# Substitutions in a minibinder against a Bifidobacterium Gp53 family protein

The surface covered by the binder combined a helical face bearing tryptophan and arginine, a strand carrying aspartate and proline, and a proline-rich loop. It belonged to a Gp53 family protein from Bifidobacterium, possibly a single domain of it. All structures and outcomes here were predicted by computation, and none was measured.

Target sequence: MSTHVITIDIPKHLWKNDNGSHGNWYAHNRLMQTLKRIGAWHAASYRNEHQHVSFQHCRLDVYVQYPPRGRNRADPSNADNIGKPIIDGFTQAGLWPDDNWQHVEGPFYRMSPTLAPPGLHRLEFHITETERPQQ

Starting binder, a 72-residue helical minibinder: MSELTAAAVKLARGGDGAVDEVVDAFVAYARRSGRIDEKYIDDLIDIIIAYAPNPKLARRFERQVRRRLRRR

Modelled complex:
């Protein structure tokens, strides 16, 4: 059993938690698509370096590193707003056959004690291969 | 890919020489991938310009990358 890690640094201007409630709906959708593209790119690169791996059964833990002066770190649900489109990108890139519960358990978000570098958030996507539930 | 990702993050922070660095990293990454078709390059450019903190840096990056990749 091994754990695979994909690390994605999200610059401050892409880490937005409430665009749809007060801002331009078009801008919110564009942000979601941008994050999905970033996710797909990282996953495709990972697969290219790892024999085009596709995880048939896995657990996904997401460790969130907040910048040193992060009021944004007060609410883990904000991380899902950023992490979800990225994970959709992982699915699009073929990191797993589908993102349903049979293939991917999670995501489970955790606050990391490690701080991200200033000016960005760092997401560590820990993928632990699991055995198919049977018998 | 770590060199390109690190350069893209540096571009997001706006440091001196960040555009030149990410252009160098992009060209190297594209050539090493063995995929230089126009659609692949266009898609990758779109991903990297998302890191740019403003439109002027995004346009400068794209212009320089396209110039470098047209030369043989």
């Amino acid at each position: 059993m091994s754990t695979h890690v994909i690390t994605i640094d999200i610059p401050k201007h892409l880490w937005k938690n409430d665009n749809g409630s007060h801002g331009n709906w078009y801008a919110h959708n564009r942000l979601m698509q941008t994050l999905k593209r970033i996710g797909a790119w990282h996953a495709a690169s990972y697969r290219n370096e790892h024999q085009h791996v596709s995880f048939q059964h896995c657990r996904l833990d997401v460790y969130v590193q907040y910048p040193p002066r992060g009021r944004n770190r007060a609410d883990p649900s904000n991380a899902d707003n950023i992490g979800k489109p990225i994970i959709d990108g992982f699915t699009q890139a073929g990191l797993w056959p589908d993102d349903n519960w049979q293939h991917v358990e999670g995501p489970f978000y955790r606050m990391s004690p490690t701080l991200a570098p200033p000016g960005l958030h760092r997401l560590e996507f820990h993928i632990t291969e699991t055995e198919r539930p049977q018998q | 890919m770590s060199e390109l990702t690190a350069a893209a993050v540096k571009l997001a922070r706006g440091g001196d020489g960040a555009v030149d660095e990410v252009v160098d990293a992009f060209v190297a990454y594209a050539r090493r991938s063995g995929r230089i078709d126009e659609k692949y390059i266009d898609d990758l450019i779109d991903i990297i310009i998302a890191y740019a903190p403003n439109p002027k840096l995004a346009r400068r990056f794209e212009r320089q990358v396209r110039r470098r990749l047209r030369r043989r």

Each mutant carried one substitution and was compared with the best design so far, initially the starting binder.

## Arg13 to Trp

Arg13, in the binder's first helix, hydrogen-bonded to the backbone of target Pro118. With tryptophan there, the binder ended up with weaker predicted binding.

The new ring packed against target Pro117 and Pro118, and the hydrogen bond survived, but binder Tyr29 lost its bonds to target Trp41 and Ser45. Aromatic rings often suit proline, yet this bulky one may have strained the fit elsewhere.

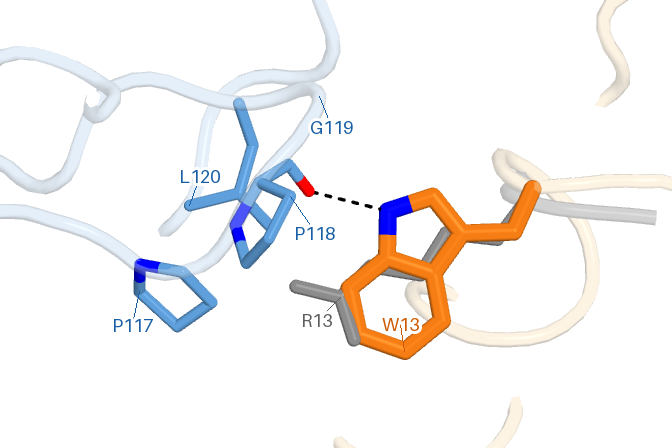
Arg13 to Trp beside target Pro117, Pro118, Gly119 and Leu120, with the old side chain gray, the new one orange and target residues blue. The close-ups each come from a single predicted structure, whose polar contacts are dashed; the discussion ignores those that don't recur across predictions.

## Met1 to Ile

Met1, at the binder's amino terminus, lay against target Trp41, His42 and Ser45. The bottom line on isoleucine was poorer predicted binding.

Ile1 kept His42 and Ser45 but no longer reached Trp41. Its shorter, branched side chain may have sat less comfortably on this helix than flexible methionine.

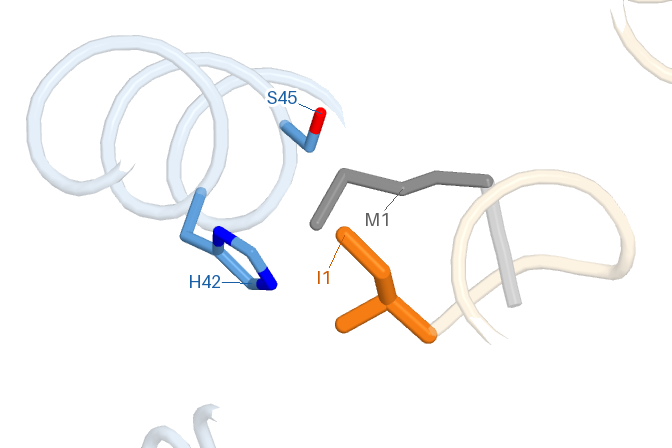
Met1 to Ile near target His42 and Ser45, with the old binder laid onto the new pose.

## Ala52 to Arg

Ala52, in the loop after the binder's third helix, hydrogen-bonded through its backbone to target His13. Arginine was flagged for a large predicted loss of affinity.

Arg52 packed against His13 without that bond, and the binder shifted. Its Thr5 and Val9 gained contacts with target Asp9 and Leu120, respectively, while its Ala12 left target Pro11 and its Tyr29 and Ile48 left Trp41. The long side chain probably prevented a close backbone approach.

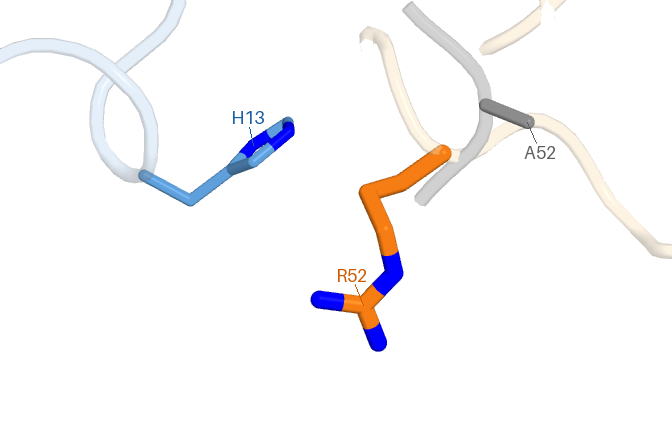
Ala52 to Arg beside target His13.

## Met1 to Tyr

The binder's Met1, which touched target Trp41, His42 and Ser45, next became tyrosine. This mutant ended up binding worse in the prediction.

Tyr1 kept those partners and added target Glu49. Binder Tyr51 gained a hydrogen bond to the backbone of target Asp9, while binder Tyr29 lost its bond to Ser45. The contacts did not clearly explain the decline.

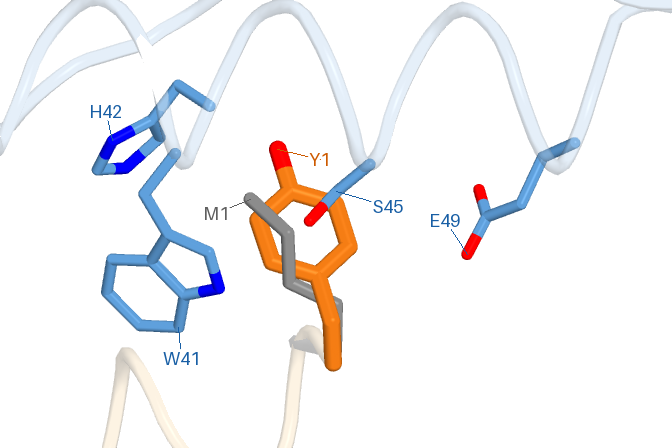
Met1 to Tyr with target Trp41, His42, Ser45 and Glu49.

## Tyr29 to Leu

Tyr29, in the binder's second helix, hydrogen-bonded to target Trp41 and Ser45. The verdict on leucine was poorer computed binding.

Leu29 made no lasting target contact, and binder Arg13 lost its bond to target Pro118. That distant change suggested that leucine might have altered how the binder's helices sat together.

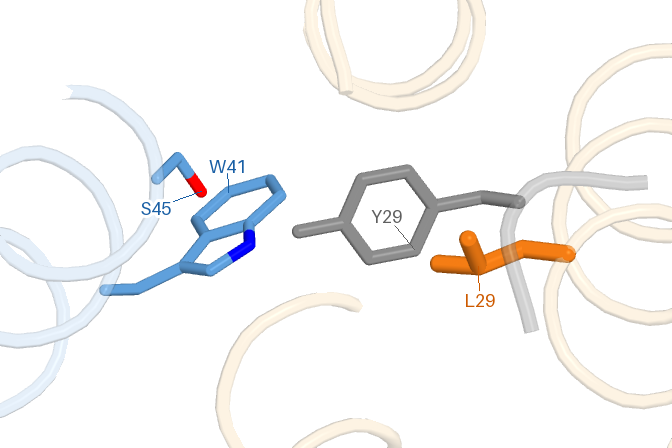
Tyr29 to Leu near target Trp41 and Ser45.

## Met1 to Arg

Arginine replaced binder Met1 and its nonpolar packing against target Trp41, His42 and Ser45. The prediction flagged little or no change in affinity.

Arg1 had no persistent target contact, so methionine's packing appeared dispensable. A charged terminal residue can rest in water, which may have been less disruptive than fitting isoleucine or tyrosine against the target.

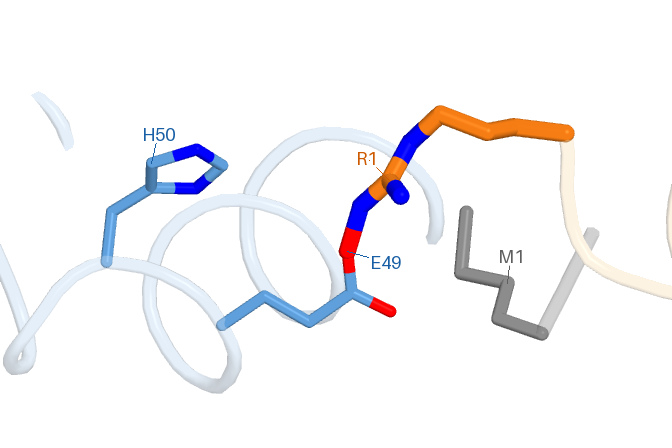
Met1 to Arg near target Glu49 and His50, with the old binder superimposed on the new pose.

## Ala50 to Gln

Ala50, late in the binder's third helix, made a backbone hydrogen bond to target His13. With glutamine, modelled binding ended up much worse.

Gln50 kept the bond and touched target Thr34. Binder Val9 and Tyr51 gained contacts with target Leu120 and Asp9, respectively, but binder Tyr29 lost both its target partners. The larger side chain probably crowded a place where the chains approached closely.

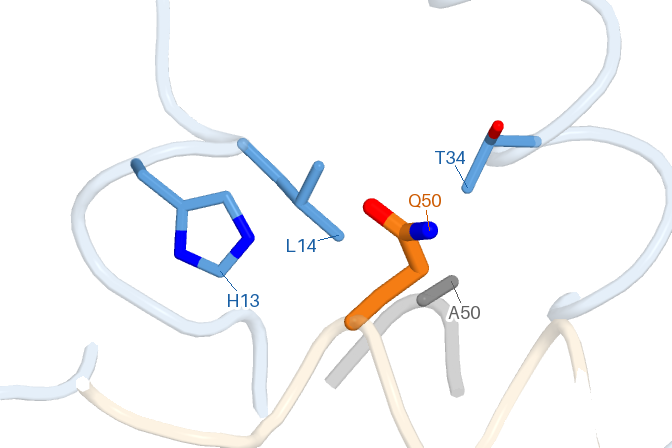
Ala50 to Gln with target His13, Leu14 and Thr34.

## Asp46 to Ser

Asp46, in the binder's third helix, formed a salt bridge with target Arg37. The upshot of serine was essentially unchanged predicted binding.

Ser46 hydrogen-bonded to Arg37 instead, and binder Tyr29 lost its bond to target Ser45. A neutral polar partner apparently sufficed, perhaps because water weakens salt bridges at an interface's edge.

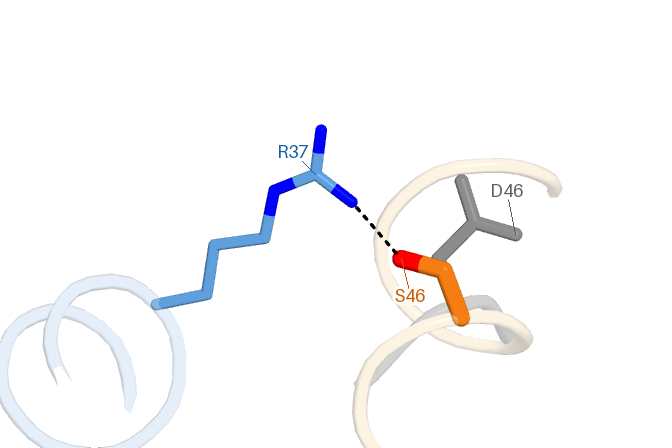
Asp46 to Ser beside target Arg37.

## Leu44 to Phe

Leu44, also in the binder's third helix, rested against target Trp41. Phenylalanine drew a flag for a steep drop in predicted affinity.

Phe44 still touched Trp41, but binder Ile48 lost that contact and binder Tyr29 lost its target hydrogen bonds. New contacts from binder Val9 to target Leu120 and binder Tyr51 to target Asp9 did not compensate. The rigid ring likely disrupted the close aliphatic packing around the tryptophan.

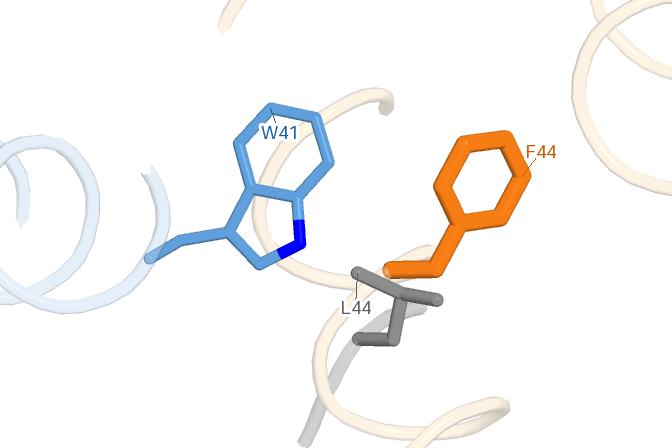
Leu44 to Phe beside target Trp41.

## Arg13 to Met

Methionine replaced binder Arg13, the hydrogen-bond partner of target Pro118. The binder was predicted to bind about as well as before.

Met13 gave up that bond and packed against target Gly119 and Leu120. Together with the tryptophan mutant, this suggested that a slender, flexible side chain mattered more here than charge.

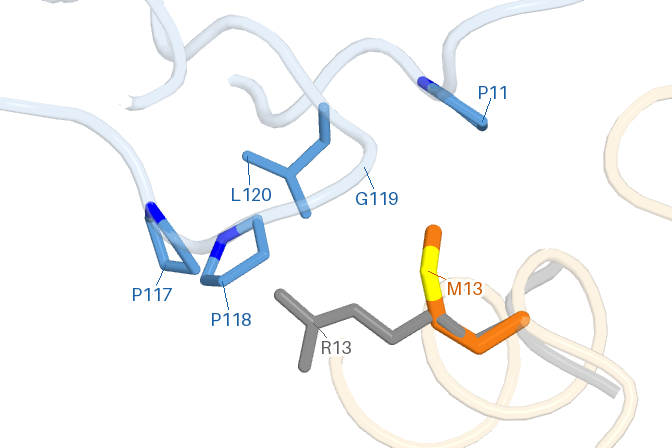
Arg13 to Met with target Pro11, Pro117, Pro118, Gly119 and Leu120.

## Tyr51 to Thr

Tyr51, at the end of the binder's third helix, packed against target Pro11 and Ile38. The bottom line on threonine was far poorer predicted binding.

No reliable pose emerged, so new contacts could not be assigned. Threonine was presumably too short to replace a ring that bridged nonpolar residues from the target's strand and helix.

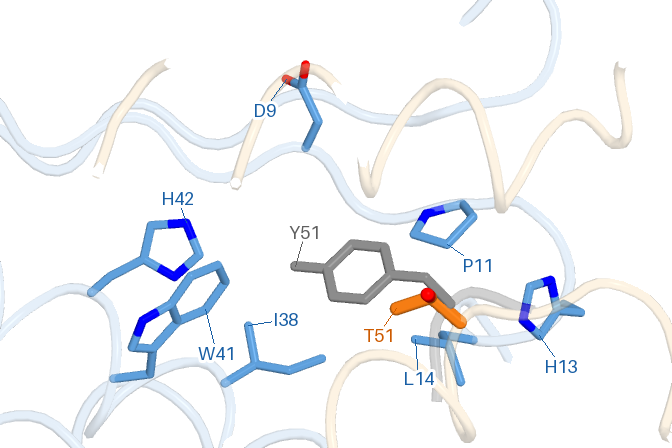
Tyr51 to Thr, laid onto the earlier design's pose, among target Asp9, Pro11, His13, Leu14, Ile38, Trp41 and His42.

## Ala50 to Ile

Binder Ala50, whose backbone bonded to target His13, next became isoleucine. The flag was for a severe loss of computed affinity.

The binder's placement became uncertain. Since polar glutamine and nonpolar isoleucine both fared badly, size was the likelier problem.

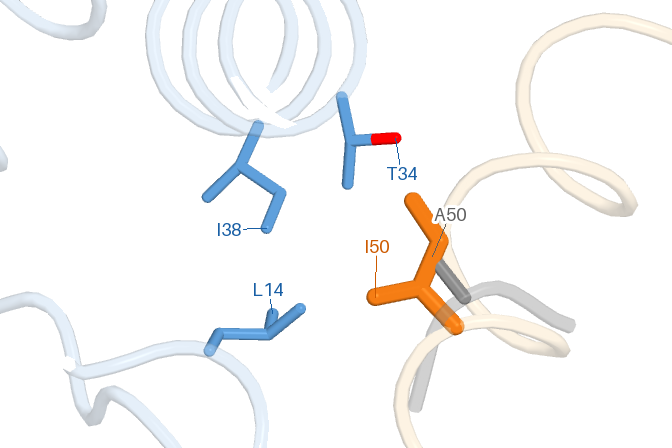
Ala50 to Ile near target Leu14, Thr34 and Ile38.

## Val9 to Gln

Val9, in the binder's first helix, lay against target Asp9. With glutamine, the binder ended up far weaker in the prediction.

Gln9 kept that contact and hydrogen-bonded to the aspartate's backbone. However, binder Arg13 lost its bond to target Pro118, and binder Tyr29 lost its bonds to Trp41 and Ser45. Glutamine's length may have pushed the helix out of position.

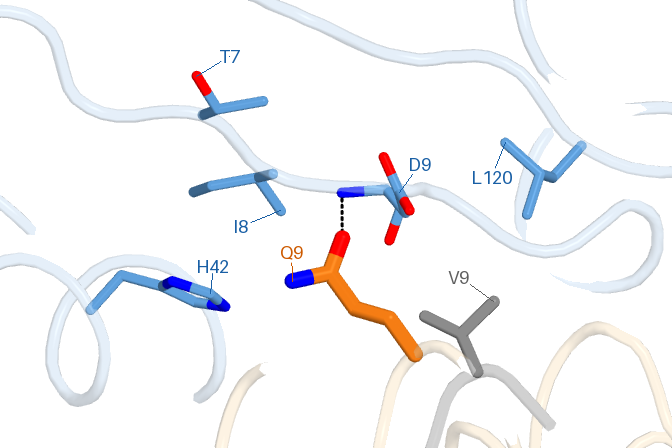
Val9 to Gln with target Thr7, Ile8, Asp9, His42 and Leu120.

## Ala52 to Gly

Glycine replaced binder Ala52, removing the methyl group from a residue whose backbone bonded to target His13. The verdict was much poorer modelled binding.

The complex could not be modelled with confidence. Glycine frees the backbone, so the loop may no longer have held its shape against His13.

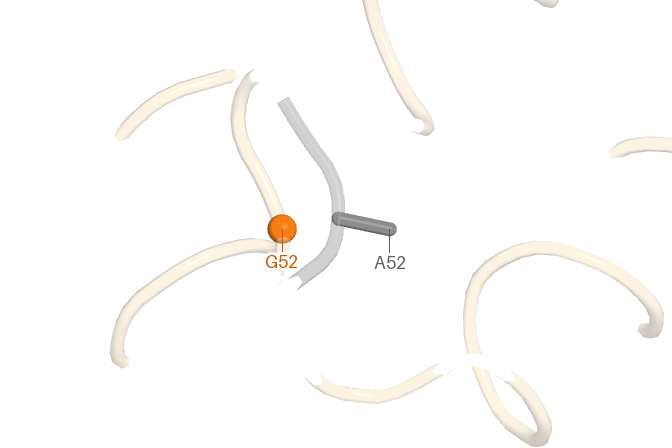
Ala52 to Gly, with no target residue close enough to be drawn.

## Ala52 to Leu

The same binder alanine, with its backbone bond to target His13, then became leucine. This was flagged for a predicted loss of affinity.

Leu52 only grazed His13, binder Ala12 left target Pro11, and binder Tyr29 lost its target hydrogen bonds. Alanine seemed to offer a balance, restraining the loop more than glycine without the bulk of leucine or arginine.

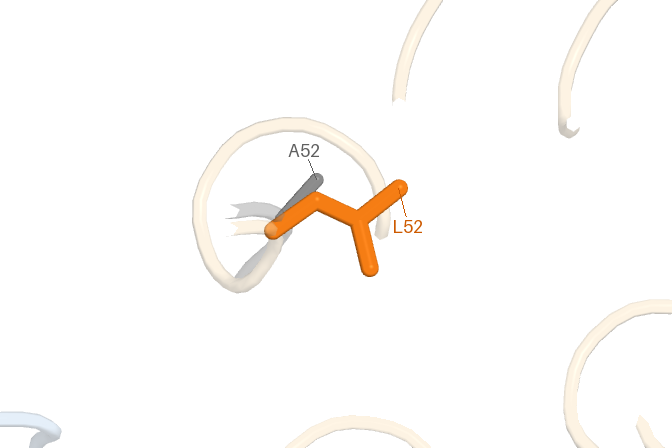
Ala52 to Leu, with no target residue within drawing distance.

## Tyr29 to Asn

Asparagine replaced binder Tyr29, the hydrogen-bond partner of target Trp41 and Ser45. The binder ended up with better predicted binding, and this mutant became the best design so far.

Asn29 made no stable target contact, but binder Tyr51 now also packed against Trp41. Leucine had removed the same hydrogen bonds and fared worse, so their removal alone could not explain the gain. A small polar residue may have let the binder settle better around the tryptophan.

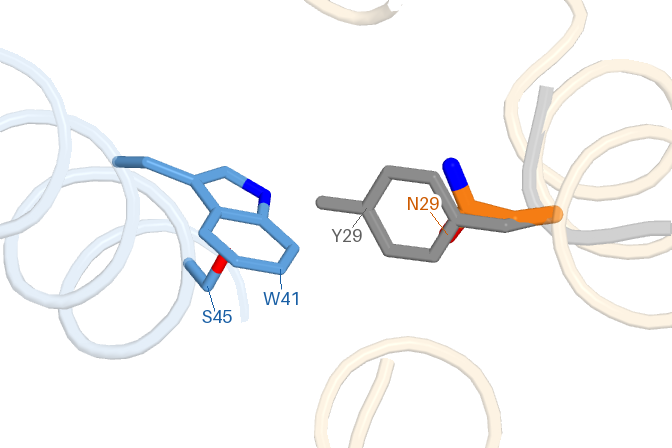
Tyr29 to Asn near target Trp41 and Ser45.

## Val9 to Ser

In the design carrying Asn29, serine replaced binder Val9, which packed against target Asp9. The bottom line was improved predicted binding, and this substitution was also kept.

Ser9 both touched and hydrogen-bonded to Asp9. Binder Arg13 gained packing against target Leu120, while binder Tyr51 exchanged a backbone bond to target His13 for a bond to the backbone of Asp9. A short hydroxyl side chain probably suited the aspartate without needing glutamine's room, although glutamine had been tried only alongside Tyr29.

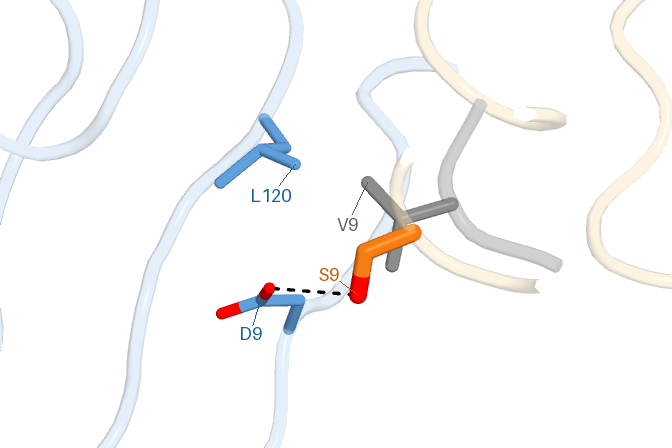
Val9 to Ser with target Asp9 and Leu120.

## The final design

The best design overall combined Tyr29 to Asn with Val9 to Ser. Its predicted binding was far better than the starting binder's, and its interface was modelled with confidence.

Final sequence: MSELTAAASKLARGGDGAVDEVVDAFVANARRSGRIDEKYIDDLIDIIIAYAPNPKLARRFERQVRRRLRRR

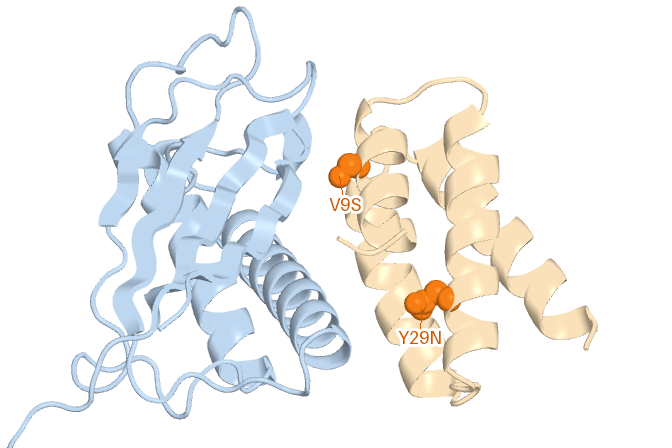
The whole final complex, with the target pale blue, the binder pale orange and the side chains that differ from the start as orange spheres.

## What the predictions favored for this target

The interface centered on target Trp41, surrounded in the final design by binder Leu4, Thr5, Leu44, Ile47, Ile48 and Tyr51. The predictions favored leucine over phenylalanine at binder position 44, and tyrosine over threonine at 51, where the ring also covered target Pro11 and Ile38. They favored alanine at binder positions 50 and 52, whose backbones bonded to target His13.

Small polar residues were preferred at two binder positions: serine at 9, facing target Asp9, and asparagine at 29, without direct contact. Binder position 13 accepted flexible arginine or methionine beside the target's proline-rich loop, position 46 accepted aspartate or serine opposite target Arg37, and position 1 accepted methionine or arginine.

The predictions argued against extra bulk at binder positions 9, 13, 44, 50 and 52, glycine at 52, leucine at 29, and isoleucine or tyrosine at 1. A new local contact was often not enough, especially when the fit elsewhere was disturbed.